Mutations in a minibinder against glutamyl-tRNA synthetase

The target was glutamyl-tRNA synthetase from Gammaproteobacteria, possibly a single domain of it.

Target sequence: MKLLGERCKTLKEMAQSCRYFYEDFAEFDADAAKKHLRPVARQPLEVVRDKLAAITDWTAENVHHAIQATADELEVGMGKVGMPLRVAVTGAGQSPALDVTVHAIGKTRSIERINKALDFIAERENQQ

Starting binder sequence: SYEEILKELVERLKALFAEEIKNYEETISERLLYEIARWFYYVHIAGLPEEYYNREFGGEENQ

A model of the two together, with the target as the first chain:
């Protein structure tokens, strides 16, 4: 088994799962959305969206700071912001480092995707 | 070695993205290629739990 023998199939699958860097997606992954796009995530998503929108120098470092500032403001752990944010911007539950991922997706697309996640949460609440 | 594995992963990712994306360099930067390669290495080669990867290398520290 070579350095990347059987792992080549997994690498190809991972590369194929990275379409969110360059394509829009129609739906959130059902399991990820069920777990993370819950009413409790509404405020973290709203606050992080607004802080991301306020960034003037779009860098991965400043993206990280916005996520951290959201967690600090709301007095929650980073995961309470990061997990719903990852699902919002990728449609899935898995990605490279979140700050790098959001930075690579770009400010405009990230905000649009966060707004779609907020719509999902609102729809979910209306259908109980 | 880690560096040799990472370099090979990056070259493989370039080929895979080139199959999917016309002019992938305009979409997928070299920095992003290395971060995807690091993600693959730690989660799939080194076998770290994804939570640990996110905490130690992903910028999602704490809880």
């Amino acid at each position: 088994m070579k350095l990347l023998g059987e792992r080549c199939k997994t690498l190809k699958e991972m590369a194929q799962s990275c379409r969110y860097f360059y394509e829009d997606f129609a739906e959130f992954d059902a399991d990820a959305a069920k777990k993370h796009l819950r009413p409790v995530a509404r405020q973290p998503l709203e606050v992080v969206r607004d802080k991301l929108a306020a960034i003037t120098d779009w860098t991965a470092e400043n993206v990280h700071h916005a996520i951290q500032a959201t967690a600090d403001e709301l007095e929650v752990g980073m995961g309470k912001v990061g997990m719903p944010l990852r699902v919002a911007v990728t449609g899935a539950g898995q990605s490279p480092a979140l700050d790098v991922t959001v930075h690579a997706i770009g400010k405009t697309r990230s905000i649009e995707r966060i707004n779609k996640a907020l719509d999902f949460i609102a729809e979910r609440e209306n259908q109980q | 070695s880690y560096e040799e594995i990472l370099k090979e992963l990056v070259e493989r990712l370039k080929a895979l993205f080139a199959e999917e994306i016309k002019n992938y360099e305009e979409t997928i930067s070299e920095r992003l290629l290395y971060e995807i390669a690091r993600w693959f290495y730690y989660v799939h080669i080194a076998g770290l739990p994804e939570e640990y990867y996110n905490r130690e290398f992903g910028g999602e520290e704490n809880q």

All structures and outcomes here reflect how a predictive model saw the interface, and none was measured in a lab.

The first mutant was R31K/F40E. In the binder's second helix, R31 grazed target A60, while F40 lay against target R7, T10, L11 and M14. The predicted verdict was strongly destabilizing for binding. The mutant could not be placed reliably on the target, probably because a charge had replaced a ring on a largely nonpolar patch, though R31K was not tested alone. The starting sequence remained the working design.

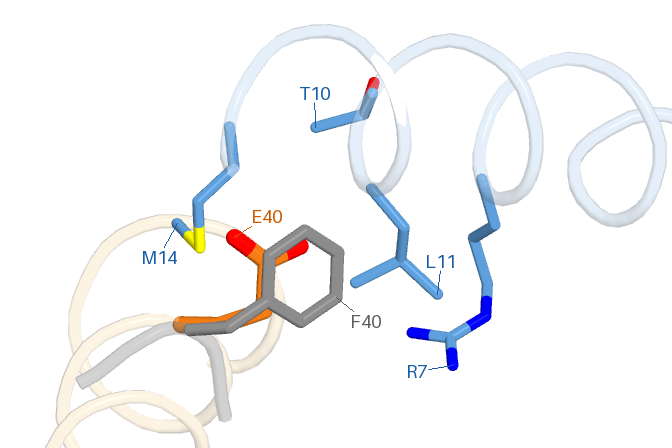
Binder F40E beside target R7, T10, L11 and M14, with the old side chain gray, the new one orange and target residues blue. Only one of the repeated predictions is pictured each time, with dashes for its possible hydrogen bonds; the discussion ignores those that don't recur across predictions.

I21V/F57N changed an isoleucine resting on target Y22 and a loop phenylalanine that just reached target A97. The pair was expected to weaken the complex. Both new residues still met those partners, but the binder lost hydrogen bonds to target R86 and the backbone of S95 and L98. Those indirect losses may explain the result.

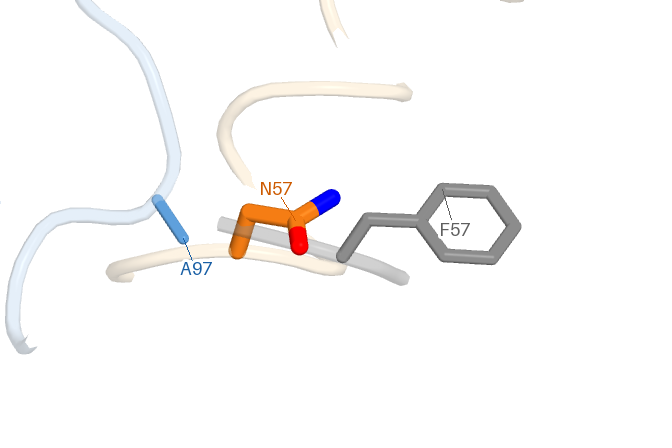
Binder F57N near target A97, with the old binder overlaid on the new pose.

In L13P/E61R, the original first-helix leucine touched target L11, and the loop glutamate brushed target H64 and M78. The predicted consequence was greatly weakened binding. No dependable pose emerged. Proline cannot donate the backbone hydrogen bond that a helix needs, making L13P the likelier cause.

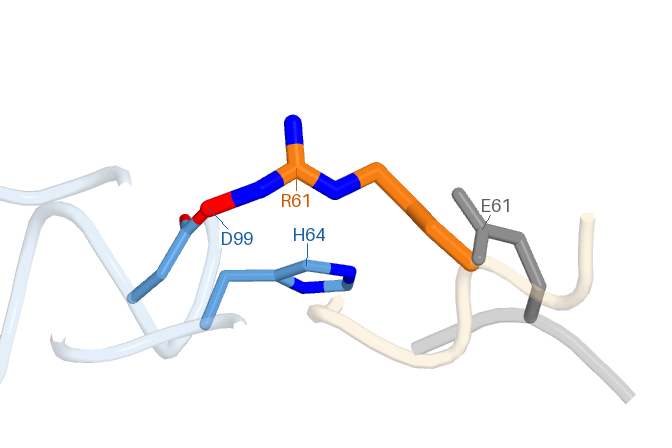
Binder E61R with target H64 and D99.

L13M/F17A altered the same leucine on target L11, along with a phenylalanine spanning target A15, C18 and Y22. Predicted affinity moved sharply downward, and the binder's placement became uncertain. Methionine roughly preserves leucine's greasy bulk, whereas alanine removes an entire ring, so the loss of binder F17 plausibly mattered more.

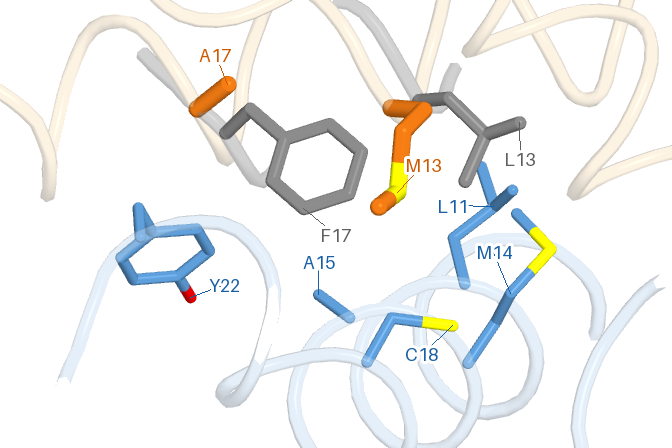
Binder L13M/F17A with target L11, M14, A15, C18 and Y22.

Next came R12E/E26K/F40Y/E60L. Binder R12 had leaned on target L4 and L11, E26 had no consistent partner, F40 covered the patch around target T10, and E60 formed a salt bridge with target R86. The set was computed to destabilize binding. Binder Y40 hydrogen-bonded to the backbone of target R7, but E12 hardly reached target L11, K26 sat near the like-charged target R109, and L60 traded the salt bridge for packing on target G82 and L98. The first helix also let go of target L3 and L4. Poorer charge pairing and lost packing may both have contributed.

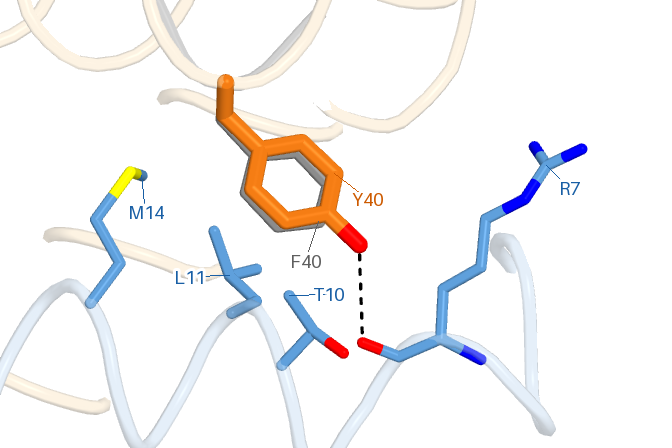
Binder F40Y with target R7, T10, L11 and M14.

L32W replaced a second-helix leucine seated against target F21 and A104. It was expected to weaken the complex severely. With no reliable pose, there were no new contacts to inspect, but the simplest reading was that this site lacked room for tryptophan's double ring.

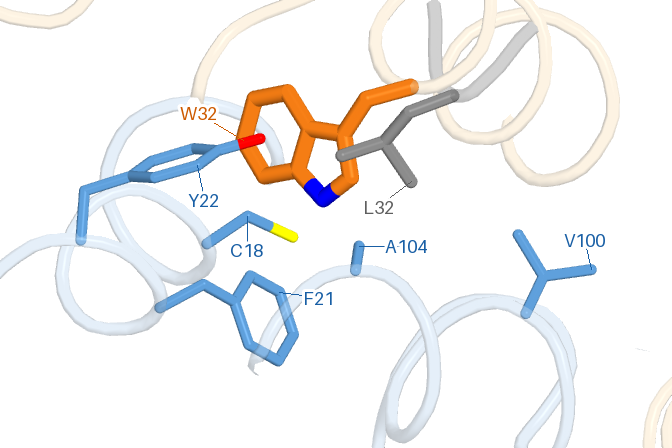
Binder L32W among target C18, F21, Y22, V100 and A104.

L9F changed a first-helix leucine that contacted target L4 and L11. The modelled consequence was weakened binding. The ring only skimmed target L11, and the binder shifted, gaining contacts with target R7, C18 and Y22 while losing others with target L4 and P96. The rigid ring probably could not settle where leucine had.

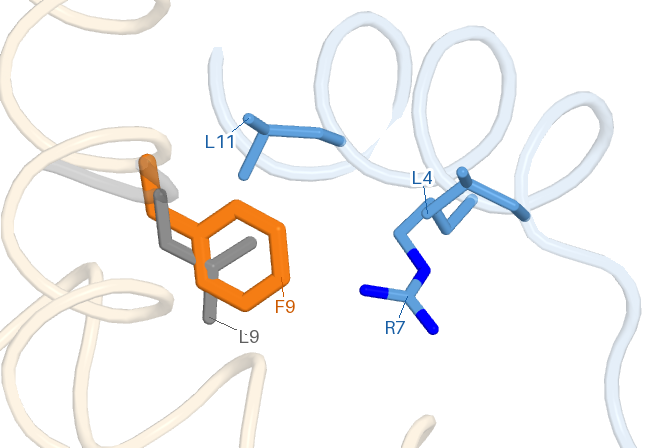
Binder L9F with target L4, R7 and L11.

R31M/E50P/F57L/E61K involved binder E50, which lay against target Q94, and three residues with only glancing contacts: R31 with target A60, F57 with target A97, and E61 with target H64 and M78. Computed affinity moved downward. Binder P50 still met target Q94 and L57 reached target M78, but hydrogen bonds to the backbone of target S95 and L98 disappeared. The F57N mutant had lost these too, suggesting that the ring helped position this region, although neither mutant isolated it.

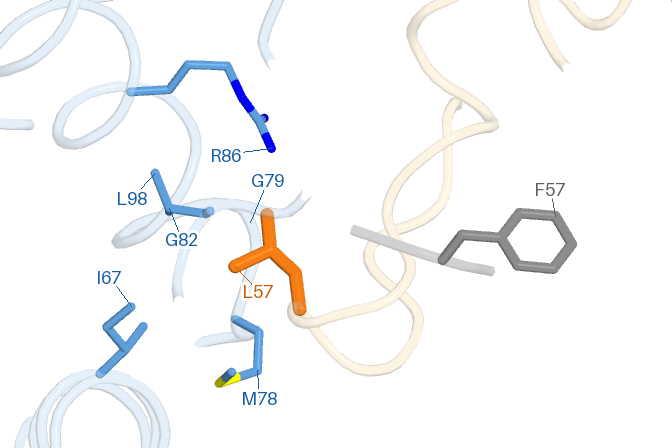
Binder F57L with target I67, M78, G79, G82, R86 and L98, the old binder overlaid on the new pose.

F40N exchanged the ring covering target R7, T10, L11 and M14 for a small amide. The predicted verdict was destabilizing. Asparagine reached only target L11 and M14, although binder I45 picked up target R7. The patch appeared to favor a larger, less polar side chain.

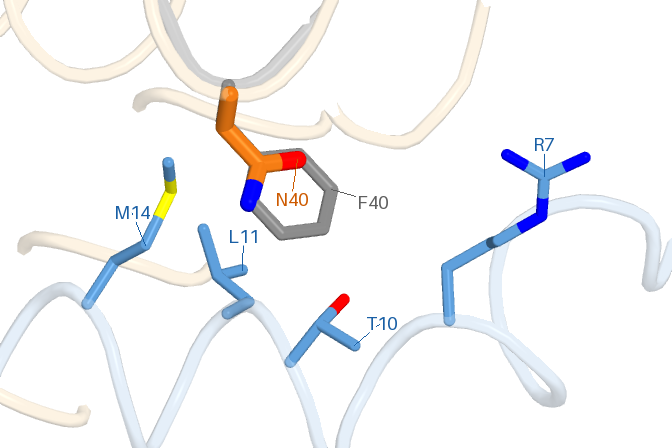
Binder F40N with target R7, T10, L11 and M14.

In E20L/R31E, the original glutamate formed a salt bridge with target R19, and the arginine lay at the edge of target A60. The pair was expected to strengthen the complex. Binder L20 settled on target A15 and Q16, while E31 had no lasting contact. Binder Y24 now lay against target Y22 and hydrogen-bonded to target R19 and E23. These gains likely outweighed the salt bridge, since exposed charge pairs often contribute little in water. Both mutations entered the working design.

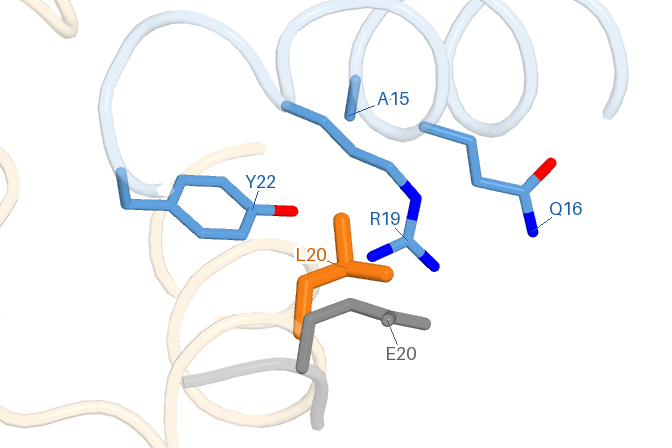
Binder E20L with target A15, Q16, R19 and Y22.

L20S/N54E changed that leucine on target A15 and Q16, and an asparagine hydrogen-bonded to target R86. The predicted consequence was much weaker binding. Binder S20 only brushed target Y22, E54 found no stable partner, and the pose shifted, stripping binder Y24 of its new contacts. This suggested that leucine had supported the tyrosine's placement, though losing the bond to target R86 could also have mattered.

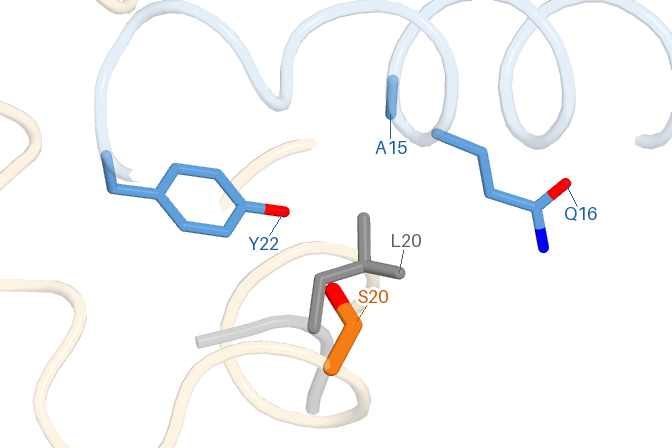
Binder L20S with target A15, Q16 and Y22.

R12M/Y42F/N54D/G58A followed. Binder R12 had touched target L11, Y42 had no regular contact, N54 bonded to target R86, and G58 shared a backbone hydrogen bond with target L98. Predicted affinity hardly moved. Binder M12 lay on target C8 and L11, D54 formed a salt bridge with target R86, and E56 engaged target H64 and M78, but A58 lost the backbone bond. Gains and losses may have cancelled, and none of the mutations was kept.

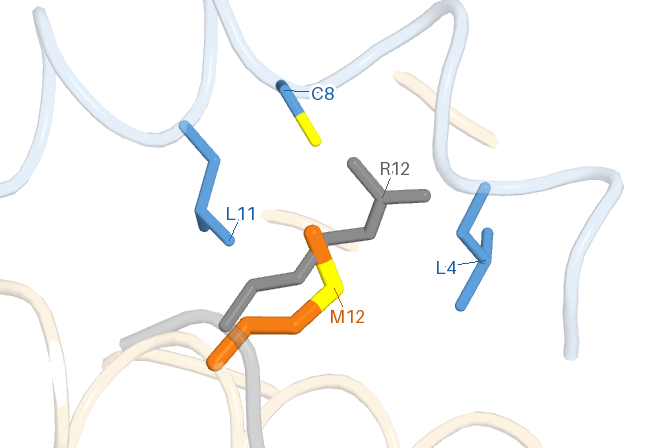
Binder R12M with target L4, C8 and L11.

R12E/Y24K replaced the arginine on target L11 and the tyrosine that engaged target R19, Y22 and E23. The computed verdict was destabilizing for binding. Binder E12 kept the packing, and K24 made a salt bridge with target E23 but no bond to target R19. Binder contacts with target L4 and R7 were also lost. Lysine was probably a poor substitute for a hydroxyl able to both donate and accept hydrogen bonds between oppositely charged neighbors.

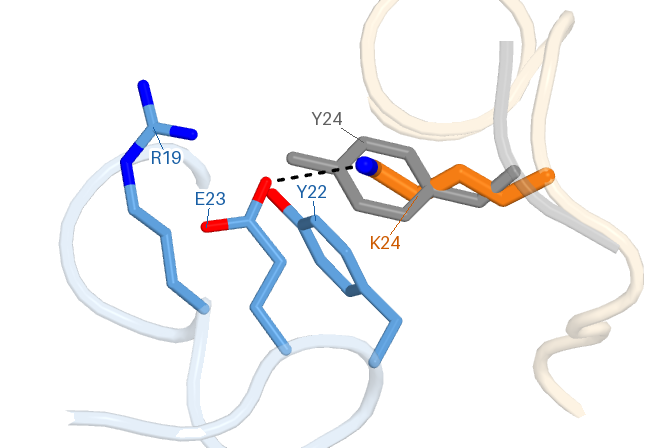
Binder Y24K with target R19, Y22 and E23.

E50R/E60D changed one glutamate resting on target Q94 and another that, in this working design, had no persistent partner. The pair was expected to leave the complex about as stable as before. Binder R50 still met target Q94, and D60 grazed target G79 and M83. Charge at binder position 50 seemed to matter little, and the working design stayed as it was.

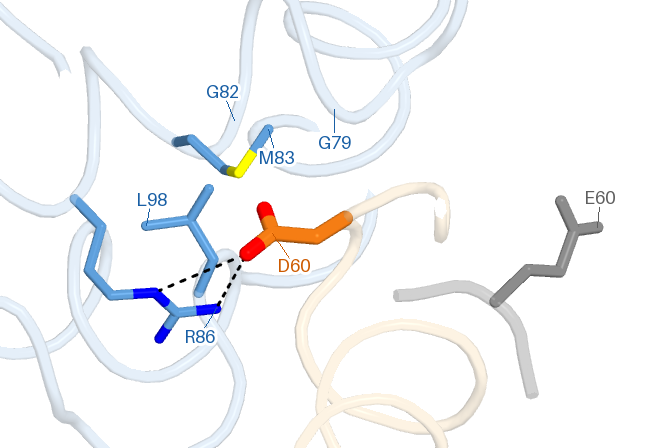
Binder E60D with target G79, G82, M83, R86 and L98, the old binder overlaid on the new pose.

The next mutant was E8F/W39Q/G58L/N62M. Binder E8 had touched target M1 and L4, W39 bridged target M14 and the Q94 to P96 loop, G58 bonded to the backbone of target L98, and N62 had no consistent contact. The modelled consequence was weakened binding. Binder F8 retained only target L4, while Q39 kept the hydrogen bond to target S95 but lost target Q94. Neither L58 nor M62 of the binder held the target, and bonds to the backbone of target A97 and L98 vanished. A looser grip on that loop was a plausible cause.

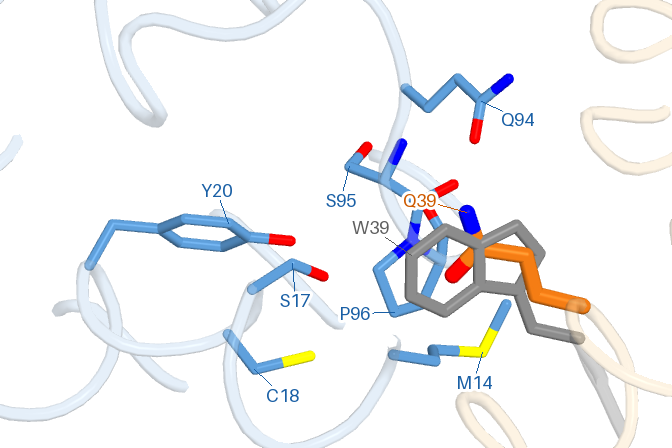
Binder W39Q with target M14, S17, C18, Y20, Q94, S95 and P96.

R12E/E26V/F40Y/E61Y revisited the arginine on target L11 and the phenylalanine on the patch around target T10. Binder E26 by now lay on target Y22 and paired with target R109, while E61 had no settled partner. Predicted affinity moved upward. Binder E12 and E8 both formed salt bridges with target R7, V26 stayed on target Y22, Y40 added a hydrogen bond to target T10, and Y61 covered target I67, M78 and L98. The added polar bonds and nonpolar packing likely outweighed losses at target L4 and R109. No single mutation could be credited, and R12E and F40Y had appeared together in a mutant that fared worse. All four joined the working design.

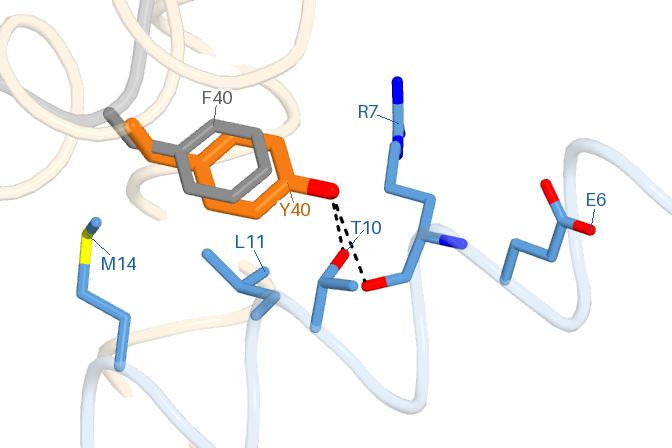
Binder F40Y with target E6, R7, T10, L11 and M14.

L16I/E60D altered a leucine lying across target L11, K12 and A15, and a glutamate whose backbone now bonded to that of target G79. The predicted verdict was neutral. Binder I16 lost target A15 but held the other two, apparently enough, and D60 preserved the backbone bond. Neither mutation was carried forward.

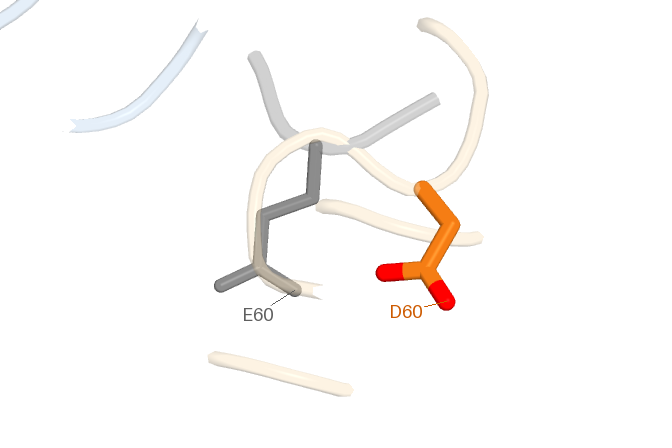
Binder E60D, with the old binder overlaid on the new pose and no target residue near enough to draw.

E60D alone shortened the same glutamate, bonded through its backbone to target G79. It was expected to leave the complex essentially unchanged. Aspartate kept that bond and added a salt bridge with target R86, perhaps too exposed or mobile to count for much. The mutation was not kept.

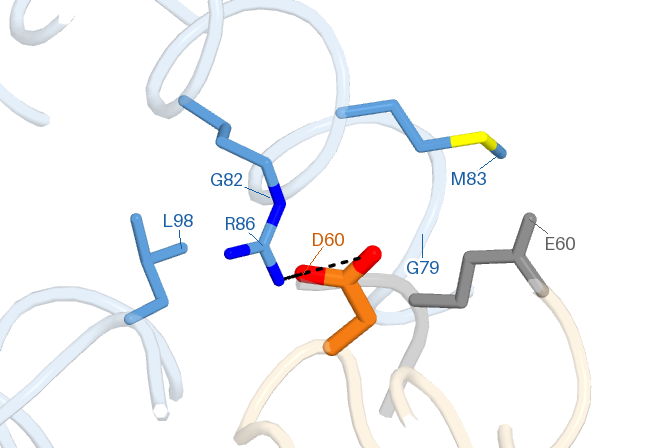
Binder E60D with target G79, G82, M83, R86 and L98.

E56D shortened a loop glutamate that had no sustained contact with the target. The predicted consequence was strengthened binding. Binder D56 sat near the like-charged target D99, so its own contacts did not explain the gain. The pose shifted, however: binder Y52 took over target P96 from binder Y53 and bonded to the backbone of target A97, while binder F57 settled on target M78. The benefit may have come from this rearrangement, and E56D entered the working design.

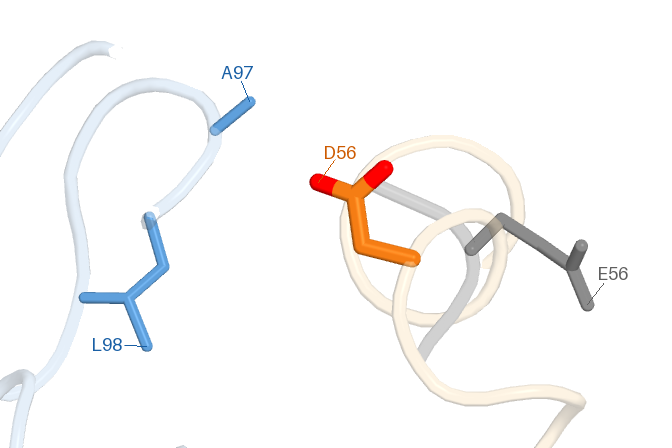
Binder E56D near target A97 and L98, with the old binder overlaid on the new pose.

The best design overall carried R12E/E20L/E26V/R31E/F40Y/E56D/E61Y. It had a confidently modelled interface and was predicted to bind far better than the starting binder.

Final binder sequence: SYEEILKELVEELKALFAELIKNYEVTISEELLYEIARWYYYVHIAGLPEEYYNRDFGGEYNQ

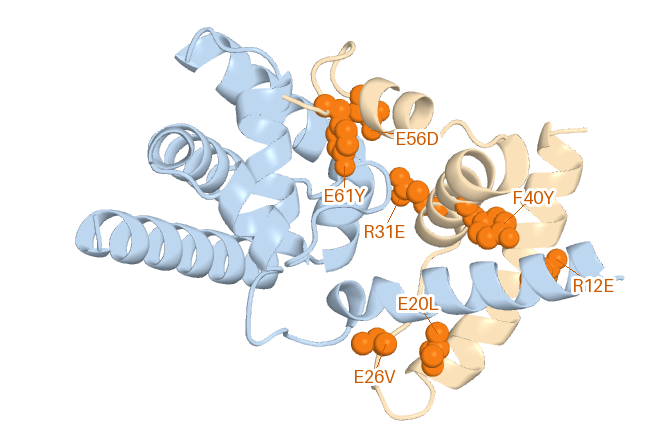
The whole final complex, with the target pale blue, the binder pale orange and side chains that differ from the start as orange spheres.

Taken together, the predictions favored a closely fitted hydrophobic face over target L11, M14, A15, C18, F21 and Y22. Binder L9, L13, L16, L20 and L32 supplied aliphatic packing, with aromatic rings at positions 17 and 40. Around this core, the favored design placed binder Y24 between target R19 and E23, the acidic binder E8 and E12 beside target R7, and the hydroxyl of binder Y40 on target T10. Binder W39, Y52, Y53 and F57 formed a second, aromatic surface along the target loop from Q94 to L98, where lost backbone hydrogen bonds repeatedly accompanied weaker predicted binding.

The predictions disfavored rings in place of leucine at binder positions 9 and 32, and a small polar residue at 40. On the less direct evidence of combined mutations, they also argued against proline at 13, a charge at 40, and giving up the leucine at 20 or the rings at 17, 24, 39 and 57. They tolerated isoleucine at 16, arginine at 50 and aspartate at 60, and preferred aspartate to glutamate at 56. An added salt bridge was not by itself enough to improve predicted binding.